The binder covers a mixed surface on phosphoribosylglycinamide formyltransferase from Planctomycetota: nonpolar strand and helix residues, loops rich in aspartate, and both ends of the chain. The binder is a nanobody (VHH) of 119 residues, whose binding loops are called CDR1, CDR2 and CDR3.

Target sequence: MSDASSLRLVVLLSGSGRTLENLLEAIAAGRLPARVVAVVSSRPDVRGVAIATRAGLPVHVLPPAGRAVEDWSSAIFAVCRTADADLVVMAGFLHLVRIPADFAGRVVNIHPSLLPAFGGRGFHGMHVHRAVLDRGCTVSGCTVHLVDDEYDHGRILLQETVPVLPDDTPESLAARVFAAECRALPEAIRRIATPHS

Starting nanobody sequence: DVQLVESGGGLVQAGGSLRLSCAASGFTVNEYVMYWGRQAPGKGREWVSGIFPSGSVKAYAKSVKGRFTISRDNAKNTLYLQMNNLKPEDTALYYCARRKDSDGGIRYWGQGTQVTVSS

The predicted pose of the binder on its target:
Amino acid sequence: MSDASSLRLVVLLSGSGRTLENLLEAIAAGRLPARVVAVVSSRPDVRGVAIATRAGLPVHVLPPAGRAVEDWSSAIFAVCRTADADLVVMAGFLHLVRIPADFAGRVVNIHPSLLPAFGGRGFHGMHVHRAVLDRGCTVSGCTVHLVDDEYDHGRILLQETVPVLPDDTPESLAARVFAAECRALPEAIRRIATPHS
Amino acid sequence: DVQLVESGGGLVQAGGSLRLSCAASGFTVNEYVMYWGRQAPGKGREWVSGIFPSGSVKAYAKSVKGRFTISRDNAKNTLYLQMNNLKPEDTALYYCARRKDSDGGIRYWGQGTQVTVSS
């Protein structure tokens, strides 16, 4: 396959960059026919920025402070447009954005629950896993979905389940869910990128 | 050589329908993100719709969602845009496109096909 047929990804992140790191590993291993062509971080001094810099990727730090969401979103998507992104991947990105017309239907997110459960405002990170355990769920997982202008409401592309075990803590459940995320997100993108026979 | 040839445009009354075609040669259409754009007189190019290689993920600009449907026929190496409930603001030169190279920025596109919607 020519390099021109690989999907061009821009990754948006706010923190550790574990999801970016996993995508880069999948690409390097030949499991994902894609390229990360730029990274946008909402925060300057986070591990995700260091990962992107070490990988030789263009990094854009665009903090939201002091900006209307429309103006800030415009700056983010100007980066995506300049990088000629096919797909924008929100990967530990903690903010609502206004998606411009030319990126409608081309923004994906991974969420650490089986949406529609435990989604929406305030459900991020460890809060999700704690809520799953507090409610007594026996199954959890992750969801890859398209993003619209509302938290966690876009079309679902792929879900992967994990069991909730009797002695789980939020931390042990989070680790099991993250392992599922590491499988689900590259697979969802691979399915988008691959013609079916 | 990569070529894209659009057809199916014309004059249509508001509320009407047209189906645009984009015949591709020099590459296999289902191996690329393919999309339609349009350019109204005196305006810049506007992205309209795209289809990913899987064929299962399609995207539409908000202004056309629910009215336009992108599709392709892989056997004919052809991309389509079904346009329903056309409005005067849909009047434009419509073109299909793909990325030229992996380094970005430059695209192949056809000469376009004119769609004119009268009130």

Residues are numbered sequentially along each chain, not by an antibody scheme. All structures and changes in binding here come from computation, not experiment. Each candidate makes one swap in the parent sequence, meaning the best design up to that point.

## Candidate 1: Ala59Val

Q: Ala59 in CDR2 rests against the target's Gly105. What does Ala59Val do?

A: Predicted binding is weaker, and the swap is dropped. The candidate has no reliable modelled position on the target, so its contacts are unknown. Valine's two extra methyl groups may crowd a spot close to the target's backbone.

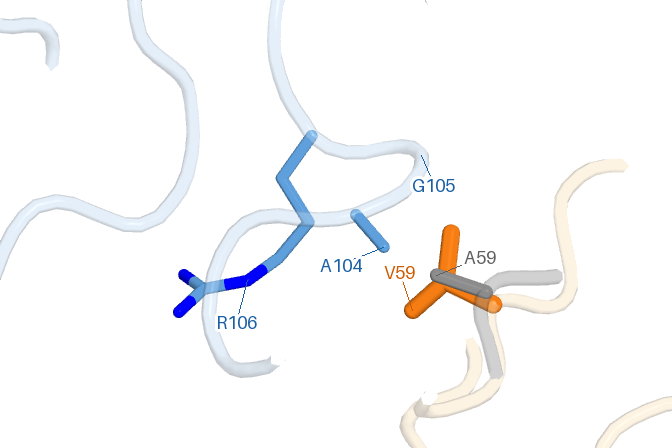
Ala59Val, with the old side chain in gray, the new one in orange, and target residues Ala104, Gly105 and Arg106 in blue. Only one of the repeated predictions is pictured each time, with dashes for its possible hydrogen bonds; the text goes by what most predictions agree on, which may be fewer bonds.

## Candidate 2: Ser54Val

Q: Ser54 in CDR2 touches the target's Ile192 and makes backbone hydrogen bonds with Ile192 and His196. How does Ser54Val fare?

A: The swap is predicted to be very harmful, so serine stays. No trustworthy complex emerges. Where two backbones lie this close together, there is probably little room for a branched side chain.

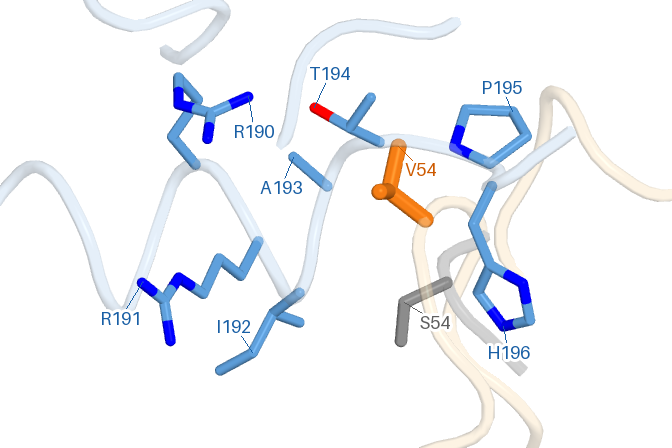
Ser54Val laid onto the parent's pose, beside target residues Arg190 through His196.

## Candidate 3: Asn30Phe

Q: Asn30 in CDR1 lies against the target's Pro195. What follows from Asn30Phe?

A: Predicted binding is stronger, and this becomes the parent sequence. Phe30 meets the same proline, whose nonpolar ring probably suits an aromatic face better than a polar amide. Elsewhere, binder Ala59 gains contact with target Arg106, while binder Val57 eases away from target Ile192.

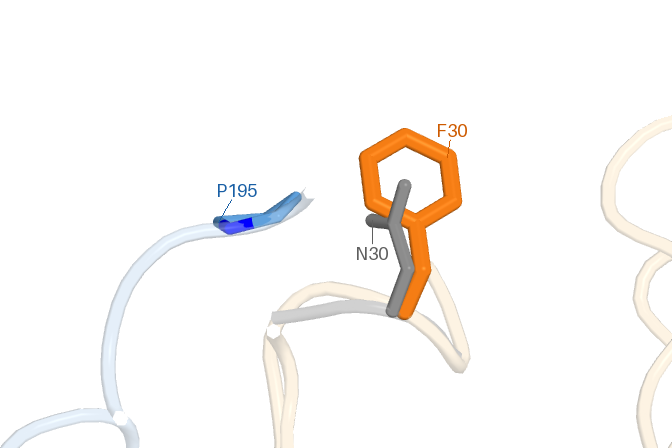
Asn30Phe beside the target's Pro195.

## Candidate 4: Arg99Tyr

Q: Arg99 in CDR3 forms salt bridges with the target's Asp84 and Asp86 and a hydrogen bond to the Asp84 backbone. It also lies against the target's like-charged Arg8. What happens with Arg99Tyr?

A: Predicted binding is much weaker, and arginine stays. The binder cannot be placed with confidence. Tyrosine removes the positive charge next to Arg8, but losing both salt bridges probably costs more.

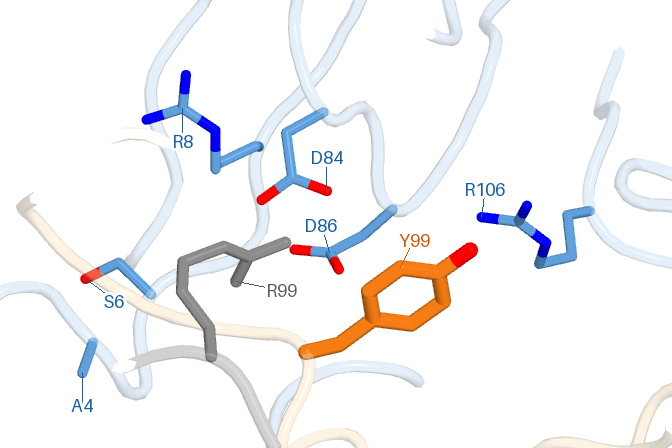
Arg99Tyr laid onto the parent's pose, near the target's Arg8, Asp84 and Asp86.

## Candidate 5: Gly105Pro

Q: The binder's own Gly105, in CDR3, hydrogen-bonds through its backbone to the target's Asp84. What is the effect of Gly105Pro?

A: It is predicted to be very harmful and is discarded. The model finds no dependable arrangement. Proline's ring restricts the backbone, which may deny the loop a shape that glycine allows.

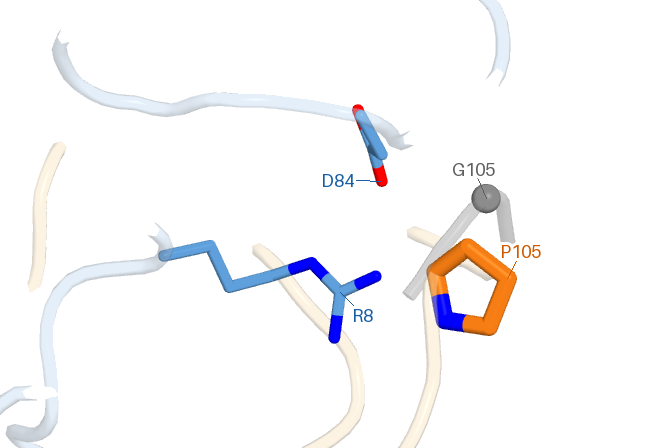
Gly105Pro near the target's Arg8 and Asp84.

## Candidate 6: Gly105Ile

Q: How does Gly105Ile fare at the same glycine, with its backbone bond to target Asp84?

A: Predicted binding is far weaker, so glycine remains. Ile105 makes no lasting contact with the target. Isoleucine branches right next to the backbone, so it too may limit the shapes open to the loop.

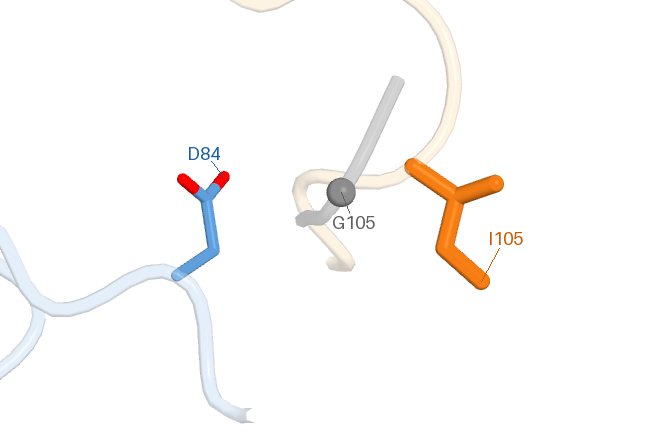
Gly105Ile near the target's Asp84.

## Candidate 7: Asp103Tyr

Q: Asp103 in CDR3 only grazes the target's Arg8 and Arg35. What does Asp103Tyr bring?

A: A large loss in predicted binding leaves the parent sequence unchanged. The complex is too uncertain to read contacts from. Opposite charges attract without close contact, so the aspartate may have been offsetting the two arginines, or tyrosine may simply be too bulky.

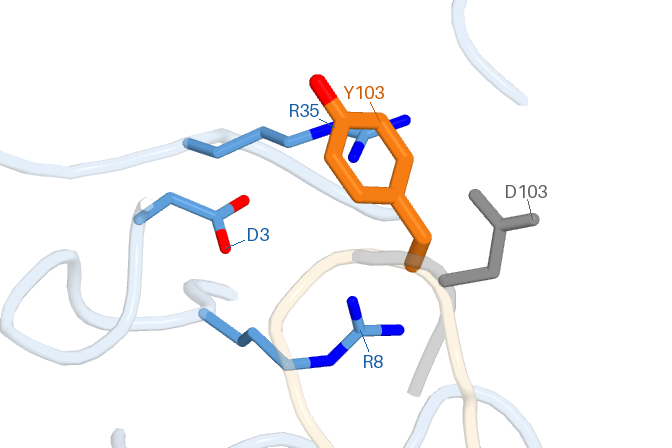
Asp103Tyr with the target's Asp3, Arg8 and Arg35.

## Candidate 8: Glu31Asp

Q: Glu31 in CDR1 brushes the target's Ser5. What happens when Glu31Asp shortens it by one carbon and keeps the charge?

A: The swap is predicted to be very harmful and is not kept. Asp31 makes only glancing contact with target Ser5 and Pro195. These contacts do not explain so large a loss.

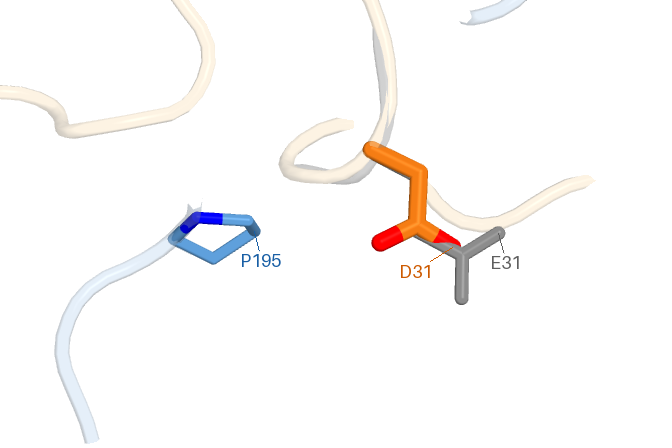
Glu31Asp near the target's Pro195.

## Candidate 9: Arg99Asn

Q: Binder Arg99 pairs with the target's Asp84 and Asp86, close to Arg8. How does Arg99Asn compare?

A: Predicted binding is much weaker, and arginine is retained. Asn99 hydrogen-bonds to Asp86 and the Asp84 backbone but cannot form salt bridges. Binder Lys100 gains a salt bridge to target Asp84, binder Asp101 gains a backbone hydrogen bond to target Arg8, and binder Gly105 loses its bond. Together with the tyrosine result, this suggests that position 99 needs a positive charge reaching both aspartates.

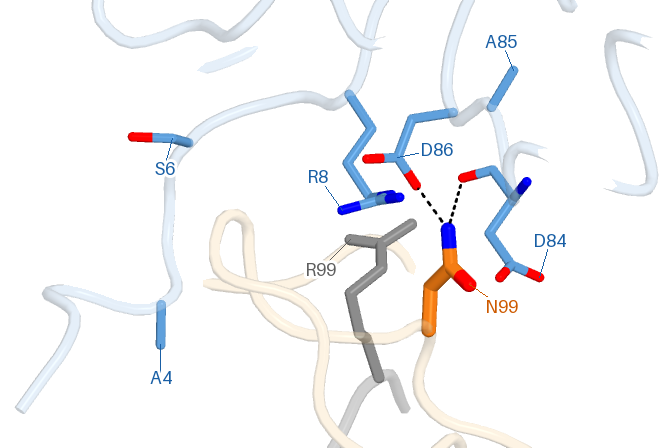
Arg99Asn with the target's Arg8, Asp84, Ala85 and Asp86.

## Candidate 10: Gly55Lys

Q: Gly55 in CDR2 has no consistent contact with the target. What comes of Gly55Lys?

A: The swap is predicted to be very harmful and is set aside. No reliable complex is modelled, and the contacts offer no explanation. Glycine may permit a tight turn that positions its neighbor Ser54.

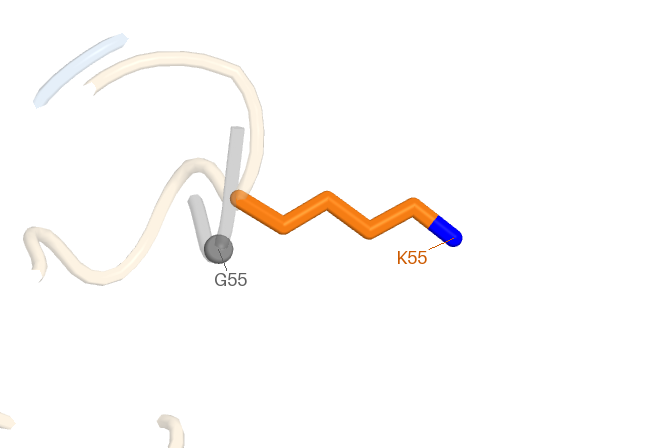
Gly55Lys, with no target residue near enough to be drawn.

## Candidate 11: Ser102Leu

Q: Ser102 in CDR3 makes a backbone hydrogen bond to the target's Arg35. What does Ser102Leu do?

A: Predicted binding weakens sharply, so serine stays. The binder's placement becomes uncertain. A larger, nonpolar side chain may fit poorly among the charged residues of this patch.

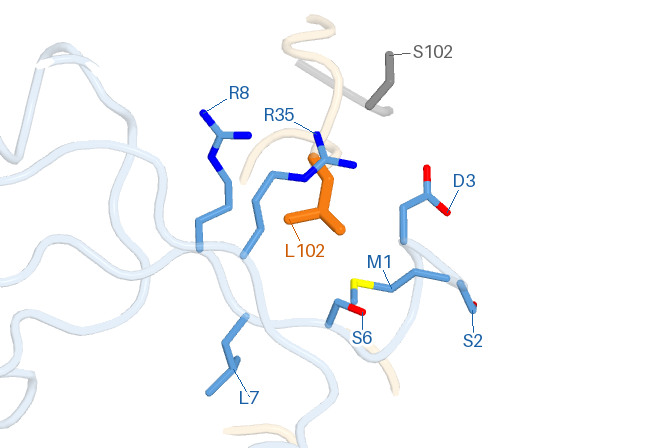
Ser102Leu with target residues including Asp3, Arg8 and Arg35.

## Candidate 12: Val57Phe

Q: Val57 in CDR2 now only just reaches the target's Ile192. How does Val57Phe fare?

A: Predicted binding is much stronger, and the swap joins Asn30Phe in the parent sequence. Phe57 nestles against the target's Leu87, Leu146, Leu157 and Ile192. The ring appears to fill a hydrophobic patch that valine is too short to cover, outweighing a lost backbone hydrogen bond from binder Ser56 to target Arg155.

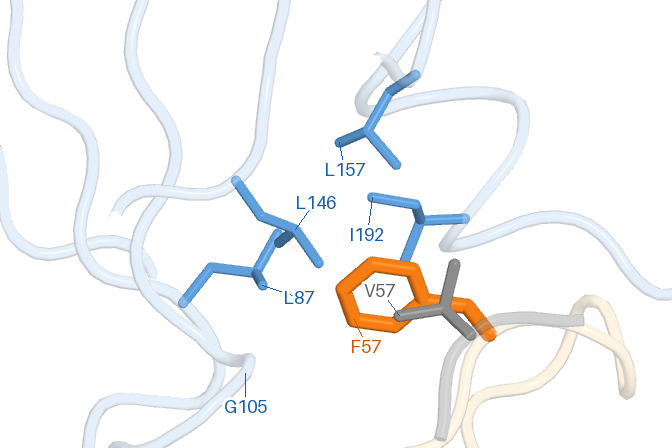
Val57Phe with the target's Leu87, Leu146, Leu157 and Ile192.

## Candidate 13: Tyr32Asp

Q: Tyr32 in CDR1 hydrogen-bonds to the target's Ser2 and leans on its Ala4 and Ser5. What is the result of Tyr32Asp?

A: It is predicted to be very harmful, and tyrosine stays. Asp32 merely skims Ser5. Binder Glu31 gains a backbone hydrogen bond to that serine, but binder Ser102 loses its contacts with target Asp3, Arg8 and Arg35. The ring may hold the target's N-terminal segment in a position that also suits CDR3.

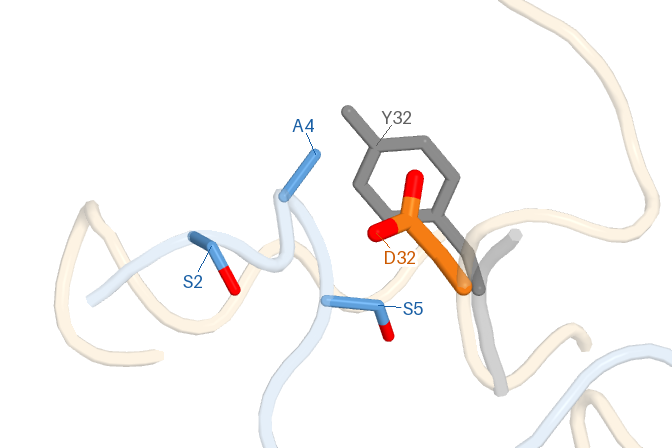
Tyr32Asp with the target's Ser2, Ala4 and Ser5.

## Candidate 14: Tyr35Lys

Q: Tyr35 in CDR1 makes no persistent target contact in this parent sequence. What does Tyr35Lys change?

A: The swap is predicted to be harmless, but it brings no clear gain and is not adopted. Lys35 forms a salt bridge with target Asp84. The cost of stripping water from lysine may cancel the benefit, especially as binder Arg99 and Arg107 already pair with that aspartate.

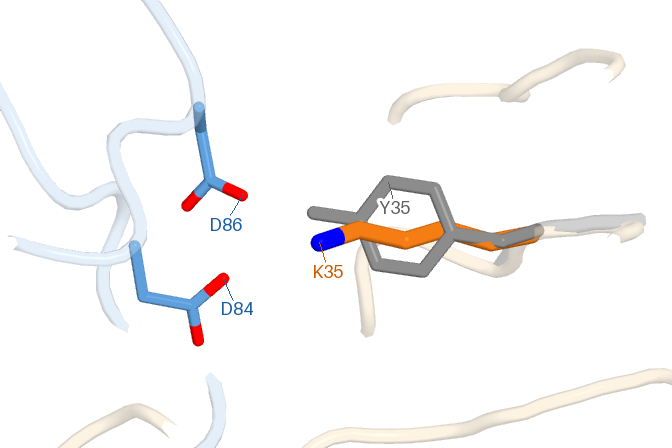
Tyr35Lys with the target's Asp84 and Asp86.

## Candidate 15: Phe30Met

Q: Binder Phe30 sits against the target's Pro195. How does Phe30Met compare?

A: Predicted binding is about the same, and phenylalanine stays. Met30 keeps the proline contact. Binder Ser54 gains a backbone hydrogen bond with target Thr194, and binder Arg72 and Asn74 bond to the backbone of target His196. A sizeable nonpolar side chain seems sufficient here, aromatic or not.

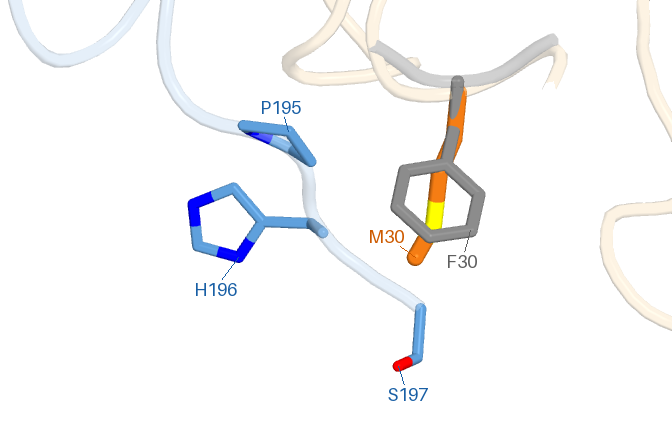
Phe30Met with the target's Pro195, His196 and Ser197.

## Candidate 16: Arg107Tyr

Q: Arg107 in CDR3 forms a salt bridge with the target's Asp84. What happens with Arg107Tyr?

A: The swap is predicted to be helpful and enters the parent sequence. Tyr107 both hydrogen-bonds to Asp84 and lies against it, and binder Tyr35 gains a hydrogen bond to target Arg106. With binder Arg99 already supplying a countercharge, a close-fitting hydrogen-bond donor may be worth more than a second arginine.

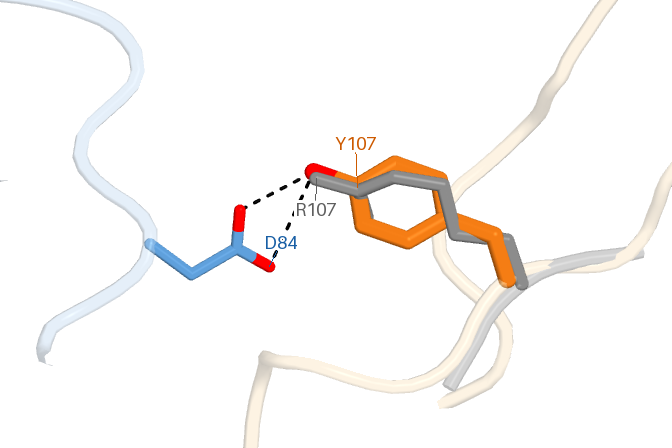
Arg107Tyr beside the target's Asp84.

## Candidate 17: Ser54Phe

Q: Binder Ser54 touches the target's Ile192 and now pairs backbone to backbone with both Ile192 and Thr194. What does Ser54Phe do?

A: Predicted binding is far weaker, and serine is kept. Phe54 contacts target Met1 and Thr194, but the backbone bonds disappear. Binder Phe30, Tyr35 and Pro53 also lose their contacts with target Pro195, Arg106 and Ala193, respectively. As with valine, added bulk probably pushes the loop away from the target.

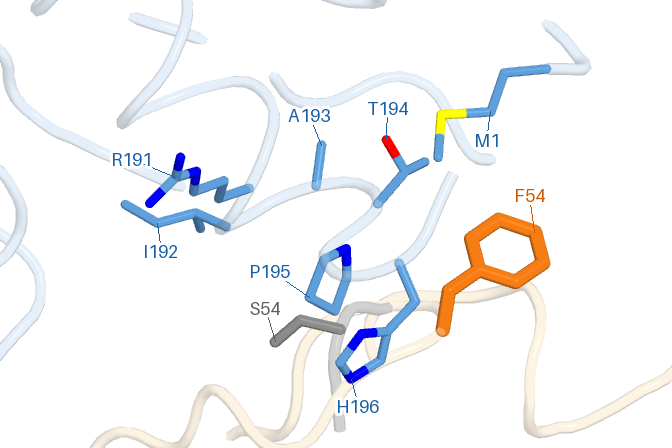
Ser54Phe with the target's Met1 and Arg191 through His196.

## Candidate 18: Gly105Arg

Q: Binder Gly105 still makes its backbone hydrogen bond to target Asp84. How does Gly105Arg fare?

A: It is predicted to be harmless, and with no clear gain the parent sequence stands. Arg105 has no stable target contact, so losing the bond is unlikely to explain the proline and isoleucine results by itself. Arginine, unbranched near the backbone, may allow a loop shape that those two resist, although it is tested in a later parent sequence.

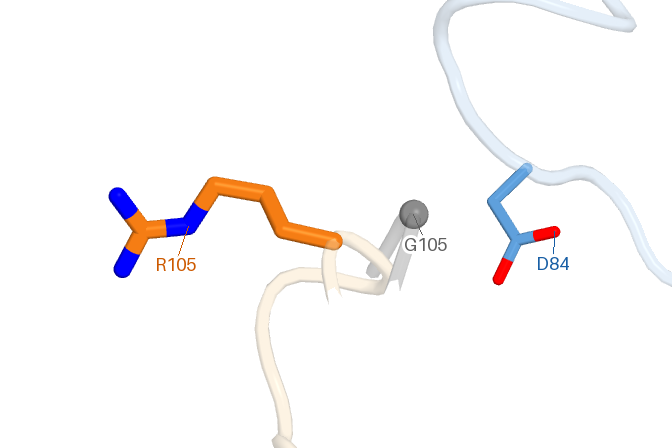
Gly105Arg near the target's Asp84.

## The resulting design

The best design overall is Asn30Phe+Val57Phe+Arg107Tyr. Its predicted binding is much stronger than that of the starting nanobody, and its interface is modelled with confidence.

Final sequence: DVQLVESGGGLVQAGGSLRLSCAASGFTVFEYVMYWGRQAPGKGREWVSGIFPSGSFKAYAKSVKGRFTISRDNAKNTLYLQMNNLKPEDTALYYCARRKDSDGGIYYWGQGTQVTVSS

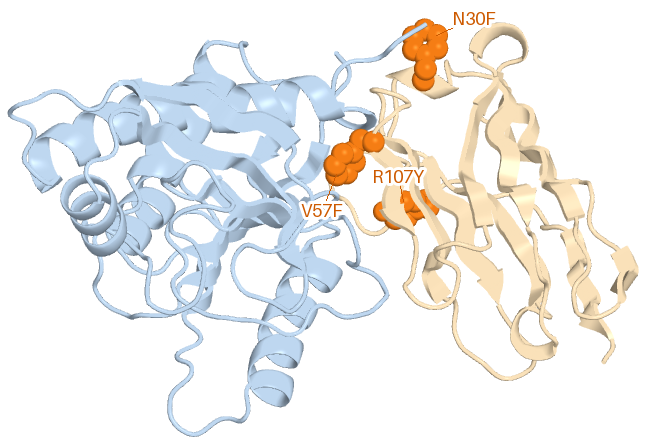
The whole final complex, with the target in pale blue, the binder in pale orange and the side chains of Asn30Phe+Val57Phe+Arg107Tyr as orange spheres.

## What this target wants

The predictions favor large nonpolar side chains at two binder positions. Phenylalanine at 57 gives the largest gain, covering the target's Leu87, Leu146, Leu157 and Ile192 alongside binder Phe52, which is never varied. At 30, either phenylalanine or methionine suits target Pro195.

Around the target's Asp84 and Asp86, they favor arginine at binder position 99, which reaches both, and tyrosine at 107. An extra salt bridge from position 35 brings no clear benefit. Near the target's N-terminus, they favor keeping the binder's aromatic Tyr32, small Ser102 and acidic Asp103.

The swaps to avoid are those that add bulk at binder Ser54 or Ala59, remove the charge at 99, or put proline or isoleucine at 105. Sparse contact does not make a position free to change, since the predictions also strongly favor Glu31 and Gly55 over the replacements tried.